Researcher: The target is a metal dependent phosphohydrolase from Pseudomonadota: MTQKFDTALSLALEAHSGQIRKGTENALGLPLPYITHPVAVATLAQRYGGNEDQVIAALLHDVLEDGGPQWADPIRDAFGGQVLDLVRFCTDGLPDAQGQKSPWRERKELYLAHLRAAEGEGVLVSACDKLANLQAILLDLTEIGESVWTRFTGGKDGSLWYYVELVEAFGGRVPAALEVALRRDLAAVLELASARMDEVSKPSAE
The starting design is an 81-residue minibinder: SLTKEELIAYMTPFIGRILRKLFKHLIEAIENGLENQEPNDDIDVNDDGDFVKVRRKFTAKDYLLFIRQMLLDYANFLAEQ

Predicted structure:
């Protein structure tokens, strides 16, 4: 672990300053700083054999989206163009020049196509991000039940469709232990959500 | 594939660096009087969308909650090995 990681952690803490995870406020009555998510993703990248660039990119993966585009030059200057490319790889659907995004389902279909076509180091980082998200959803389902789905633009059925497609897209393309973790946690989410009924009733995946 | 001991030795310094940095920020927040700052009404909802973001500076309480969560996550990691 190097000085680069310490610098990346400082940058992430600054860029995400004042951001909190709203779901924990509702369930626990206490706010949880949003930075816990990028740190969890970096921890998973470290655990599943990510190289230094991948661990740093995991830590920084939301900095451009949540902190703003002005962070691109600091990231490139401190960590190099490869780290910046990995951060951009994980970014899903930036707003256009008028600040508008494509419809949610369309953006997720484009990201899935991007992921399926991709070769290289970004796939691991993306998989760690989605595993962290699955684990957060699983915890929230356990604690507050179906109320968790009100936080997602795609709703319950859209979100479950997306995570099913993501885990399929990672298959055979990430370390075996990470693939096992992804499939296990997805199965647990599907079971708690009773998702087979909702997936059938929302055939948007059709 | 790492053994249990190798995985623990690999992860412990990483978690320790994060905790050390968080304690430094906690002390700085206390020294700067950021103990009781409330969230403002500017809410930035991530539509990927798993998290809701509220713009405010991190307070000493926020860093304490983060340190608590990191310690719980580390304890769970150790128990899983």
């Amino acid at each position: 672990m190097t000085q680069k990681f310490d610098t990346a952690l400082s940058l992430a803490l600054e860029a995400h300053s004042g951001q909190i995870r709203k779901g924990t406020e509702n369930a626990l009555g206490l706010p949880l700083p949003y930075i816990t998510h990028p740190v969890a993703v970096a921890t998973l990248a470290q655990r599943y054999g990510g190289n230094e660039d991948q661990v740093i990119a995991a830590l920084l993966h939301d900095v451009l989206e949540d902190g703003g585009p002005q962070w691109a030059d600091p990231i490139r200057d401190a960590f190099g163009g490869q780290v910046l490319d990995l951060v951009r790889f994980c970014t899903d659907g930036l707003p256009d020049a008028q600040g508008q995004k494509s419809p949610w389902r369309e953006r997720k279909e484009l990201y899935l196509a991007h992921l399926r076509a991709a070769e290289g180091e970004g796939v691991l980082v993306s998989a760690c991000d989605k595993l962290a998200n699955l684990q957060a959803i699983l915890l929230d389902l356990t604690e507050i039940g179906e109320s968790v789905w009100t936080r997602f633009t795609g709703g319950k059925d859209g979100s479950l469709w997306y995570y099913v497609e993501l885990v399929e897209a990672f298959g055979g393309r990430v370390p075996a232990a990470l693939e096992v973790a992804l499939r296990r946690d997805l199965a647990a989410v599907l079971e708690l959500a009773s998702a087979r009924m909702d997936e059938v009733s929302k055939p948007s995946a059709e | 594939s790492l053994t249990k001991e190798e995985l623990i030795a690999y992860m412990t310094p990483f978690i320790g660096r994060i905790l050390r940095k968080l304690f430094k920020h906690l002390i700085e927040a206390i020294e700067n009087g950021l103990e009781n700052q409330e969230p403002n009404d500017d809410i930035d909802v991530n539509d990927d969308g798993d998290f809701v973001k509220v713009r405010r500076k991190f307070t000493a309480k926020d860093y304490l909650l983060f340190i608590r969560q990191m310690l719980l996550d580390y304890a769970n990691f150790l128990a899983e090995q």
How does it sit?

Modeller: Every structure and effect on binding here comes from computation, not experiment. The binder's first helix lays M11, F14 and I18 against target helices, around F5, V39 and T43. Its strand pairs with the target backbone at K22, and nearby loops supply charged residues and F58. Its second helix places F66 on target I35, T36 and V39, and F77 on target R47. This is the first baseline.

Researcher: Is binding preserved with F to L at position 58?

Modeller: No, predicted binding is reduced. Binder F58 rests against target H16, S17, G18 and I35. The mutant has no reliable pose, but leucine probably covers that patch less fully than the ring.

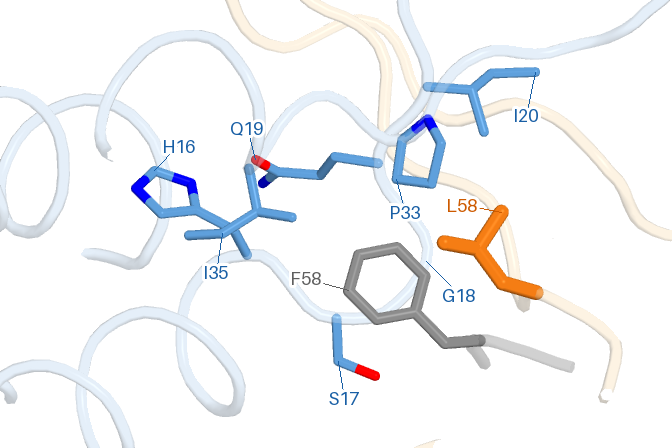
F to L at position 58, overlaid on the baseline pose near target H16, S17 and I35, with the old side chain gray, the new orange and target residues blue. In every panel, a dashed line is a polar contact in that particular model; the text goes by what most predictions agree on, which may be fewer bonds.

Researcher: Does F to Q at position 14, with D to N at position 50, raise, lower or preserve binding?

Modeller: It lowers predicted binding, and the placement is uncertain. Binder F14 sits among target M1, F5, A42 and V55, while binder D50 only grazes the surface. Polar glutamine may suit that greasy patch poorly, though the edits are not separated.

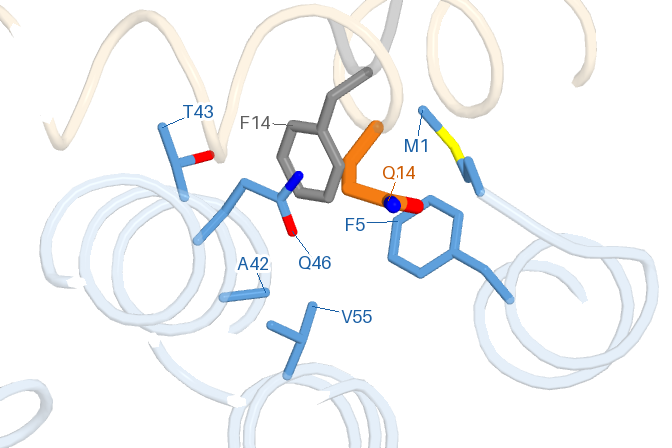
F to Q at position 14, overlaid on the baseline pose near target F5, A42 and V55.

Researcher: With R to K at position 55, does the binder become less sticky?

Modeller: No, it is predicted to be about equally sticky. Either positive side chain merely brushes target G18.

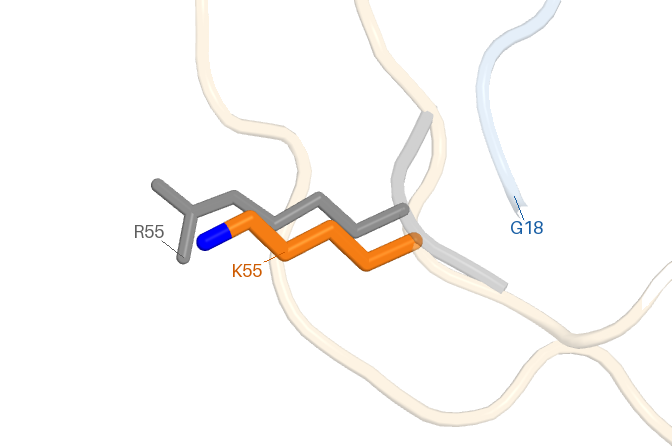
R to K at position 55, beside target G18.

Researcher: Is binding preserved with F to W at position 14 and D to E at position 47?

Modeller: Yes, essentially preserved in the prediction. The pose shifts, and tryptophan keeps target M1 and A42 while reaching V39 and L59. Binder position 47 trades salt bridges with target K101 and R107 for a backbone hydrogen bond to R107. Gains and losses may cancel.

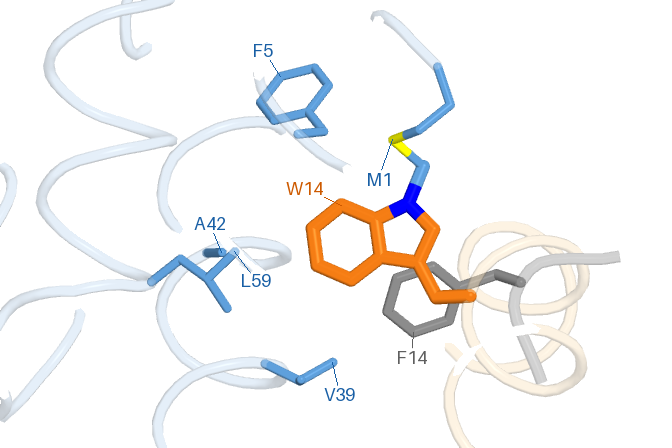
F to W at position 14 near target M1, V39 and L59, with the old binder overlaid on the new pose.

Researcher: Does F to Y at position 51 raise, lower or preserve binding?

Modeller: It preserves modelled binding. The ring keeps target R21, leaves Y34, and hydrogen bonds to D140 and the backbone of A136 and I137, for no net advantage.

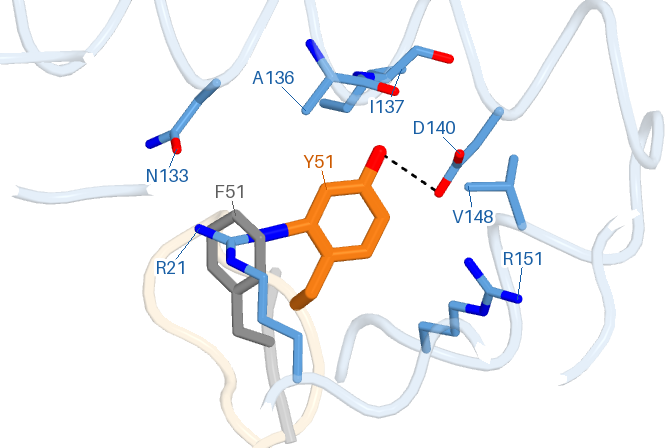
F to Y at position 51, near target R21, A136 and D140.

Researcher: With R to L at position 56, is the binder less sticky?

Modeller: Yes, it is predicted to be less sticky. Binder R56 lies against target G18 and pairs with its backbone. Leucine could make that bond too, and without a dependable pose the loss is unexplained.

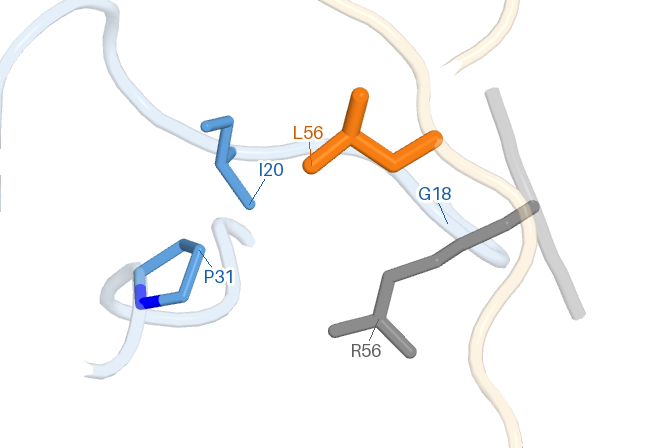
R to L at position 56, near target G18, I20 and P31.

Researcher: Is binding preserved with I to F at position 15 and D to K at position 50?

Modeller: Preserved and greatly improved, by prediction. Binder F15 settles on target T43, which isoleucine hardly reaches. Binder K50 replaces glancing contacts with a salt bridge to target D62, packing against Y34 and a backbone bond to K22. A positive charge plausibly suits this acidic patch, but neither edit can take sole credit. Both enter the baseline.

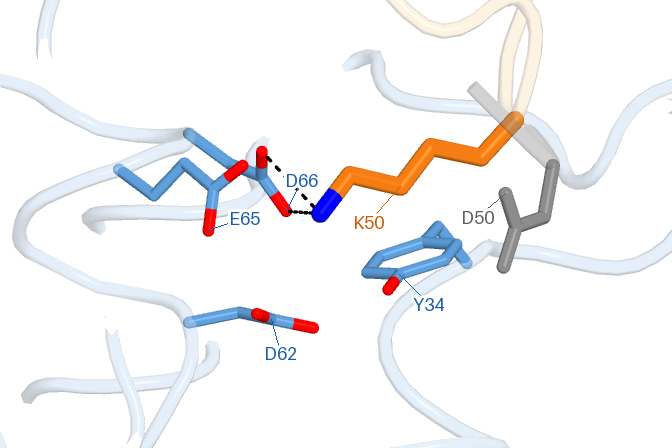
D to K at position 50 near target Y34, D62, E65 and D66, with the old binder overlaid on the new pose.

Researcher: What does F to I at position 66 do to binding?

Modeller: It raises predicted binding and joins the baseline. Isoleucine keeps target I35 and T36, exchanging L13 and V39 for P33. Binder L22 now reaches target L13, and binder L65 reaches target P33, so the smaller side chain may let its neighbours settle closer.

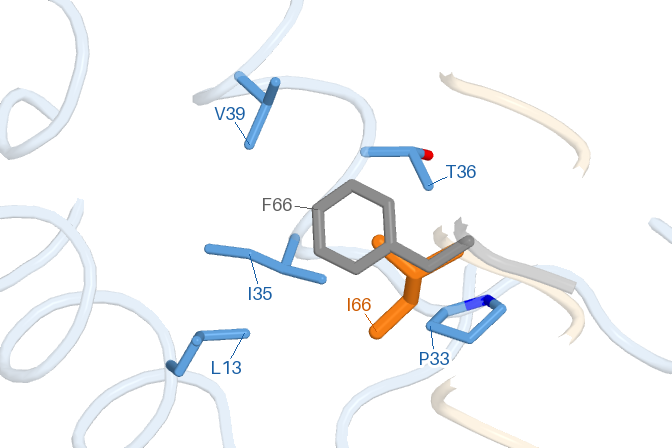
F to I at position 66, near target P33, I35 and T36.

Researcher: With Y to Q at position 10 and F to H at position 51, is the mutant less sticky?

Modeller: No, about equally sticky as modelled. Binder Q10 loses tyrosine's packing on target Q46 but hydrogen bonds to that residue's backbone. Binder H51 keeps target Y34 and D66, loses Q19 and I20, and adds a hydrogen bond to D66. Neither edit is kept.

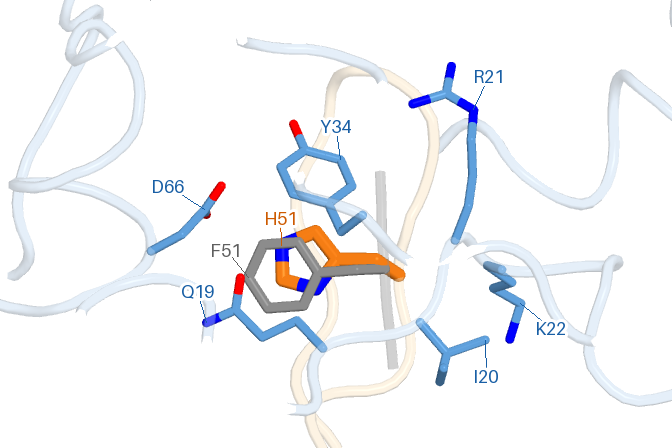
F to H at position 51, near target Y34 and D66.

Researcher: Is binding preserved with F to Y at position 15 and K to H at position 53?

Modeller: Yes, predicted binding is essentially preserved, and the baseline stays. Either ring rests on target T43. Binder K53 only skims target G18 and Q19 in this baseline, so histidine's lack of steady contact probably costs little.

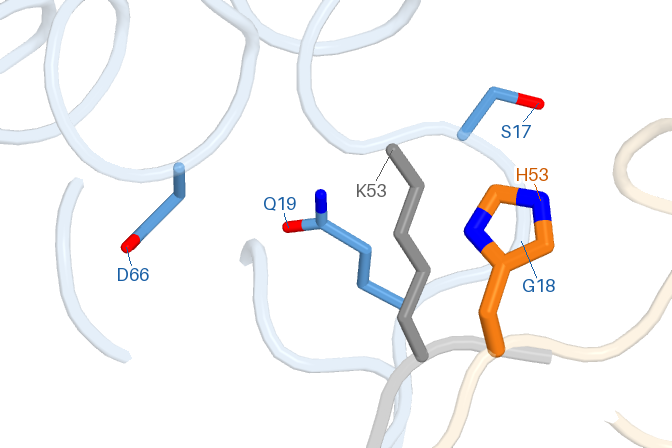
K to H at position 53, near target S17, G18 and Q19.

Researcher: Does F to W at position 15, with F to N at position 77, raise, lower or preserve binding?

Modeller: It lowers predicted binding sharply, leaving no trustworthy pose. Tryptophan might crowd target T43, and asparagine removes the ring lying on target R47. Either or both could be responsible.

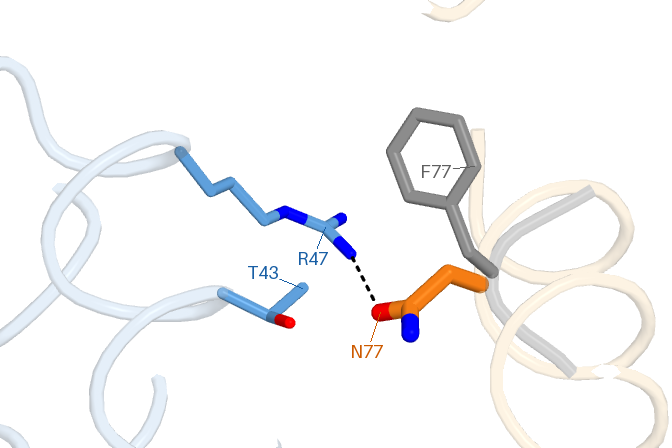
F to N at position 77, near target T43 and R47.

Researcher: With F to H at position 51 alone, is the binder less sticky?

Modeller: No, it is expected to be about as sticky, and the baseline stands. The hydrogen bond to target D66 again appears to offset lost packing on Q19 and I20.

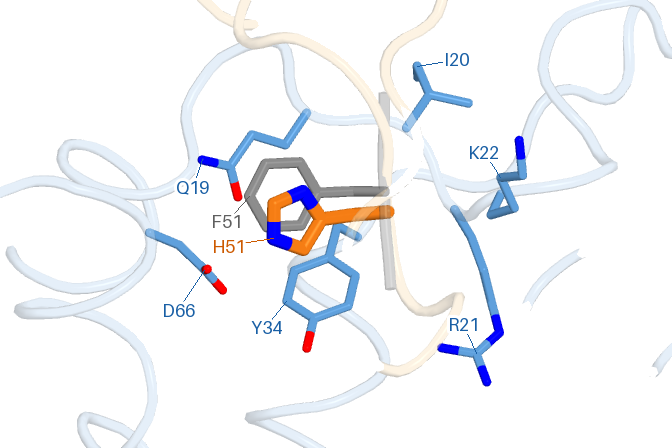
F to H at position 51, near target Q19, I20, Y34 and D66.

Researcher: Is binding preserved with R to D at position 56?

Modeller: Preserved and improved in the prediction, so the edit is carried forward. Both residues make a backbone hydrogen bond to target S17. The differences lie elsewhere: binder K50 gains a salt bridge with target E65, and binder D48 gains one with target R107, though it also nears the like charge of E65. The benefit may be indirect. Local contacts do not explain why aspartate helps here while leucine hurts on the starting baseline.

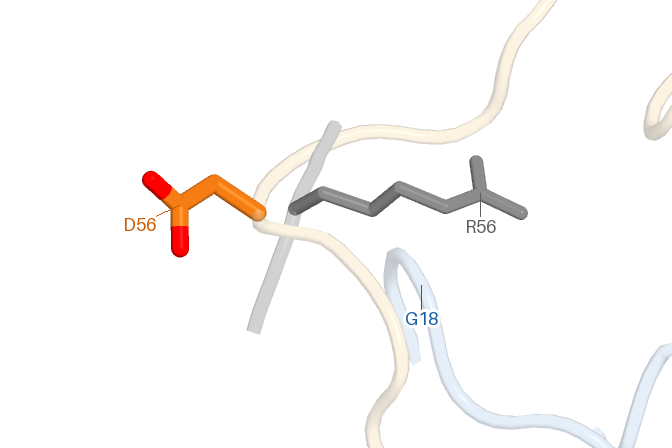
R to D at position 56, beside target G18.

Researcher: Does I to Y at position 66 raise, lower or preserve binding?

Modeller: It greatly lowers predicted binding. Binder I66 fits against target P33, I35 and T36, whereas the mutant cannot be placed with confidence. Since phenylalanine also trails isoleucine, bulk is a likely problem, perhaps worsened by burying a hydroxyl.

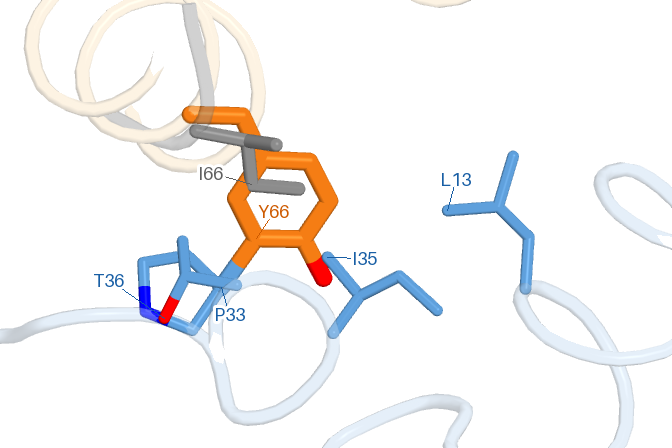
I to Y at position 66, near target P33, I35 and T36.

Researcher: With Q to M at position 81, does the binder become less sticky?

Modeller: No, computed binding is about the same. Either terminal residue scarcely meets target R47, and the edit is not kept.

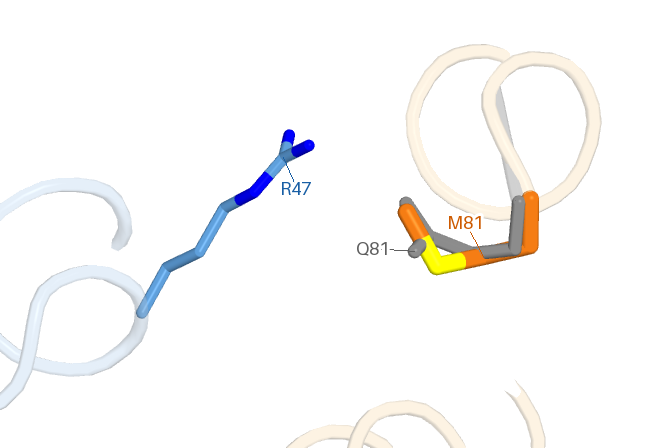
Q to M at position 81, beside target R47.

Researcher: Which design ranks best overall?

Modeller: The one carrying I to F at position 15, D to K at position 50, R to D at position 56 and F to I at position 66. It is predicted to bind far better than the start, with a confidently modelled interface: SLTKEELIAYMTPFFGRILRKLFKHLIEAIENGLENQEPNDDIDVNDDGKFVKVRDKFTAKDYLLIIRQMLLDYANFLAEQ

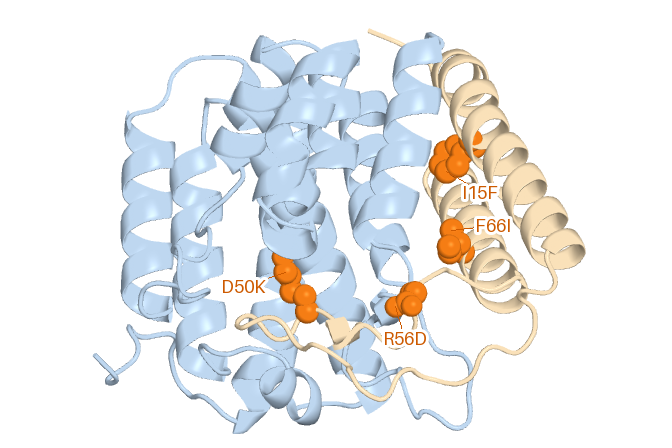
The final complex, with the target pale blue, the binder pale orange and side chains that differ from the start as orange spheres.

Researcher: What does this target want from a binder?

Modeller: The predictions favor hydrophobic packing on its helices and complementary charge beside them. That means a large aromatic at binder position 14, phenylalanine at 58, and compact isoleucine at 66 against target P33, I35 and T36. They favor phenylalanine or tyrosine at binder position 15 together with lysine at 50, which ends up bridging target D62, E65 and D66. Backbone bonds from binder K50, V52 and V54 to target K22, I20 and G18 align the strand region, and aspartate is preferred at binder position 56.

Binder positions 10, 51, 53, 55 and 81 tolerate the edits tried. The predictions argue against leucine at 56 or 58 and against rings at 66, especially tyrosine. Glutamine at 14, tryptophan at 15 and asparagine at 77 also look risky, though each appears only alongside another edit.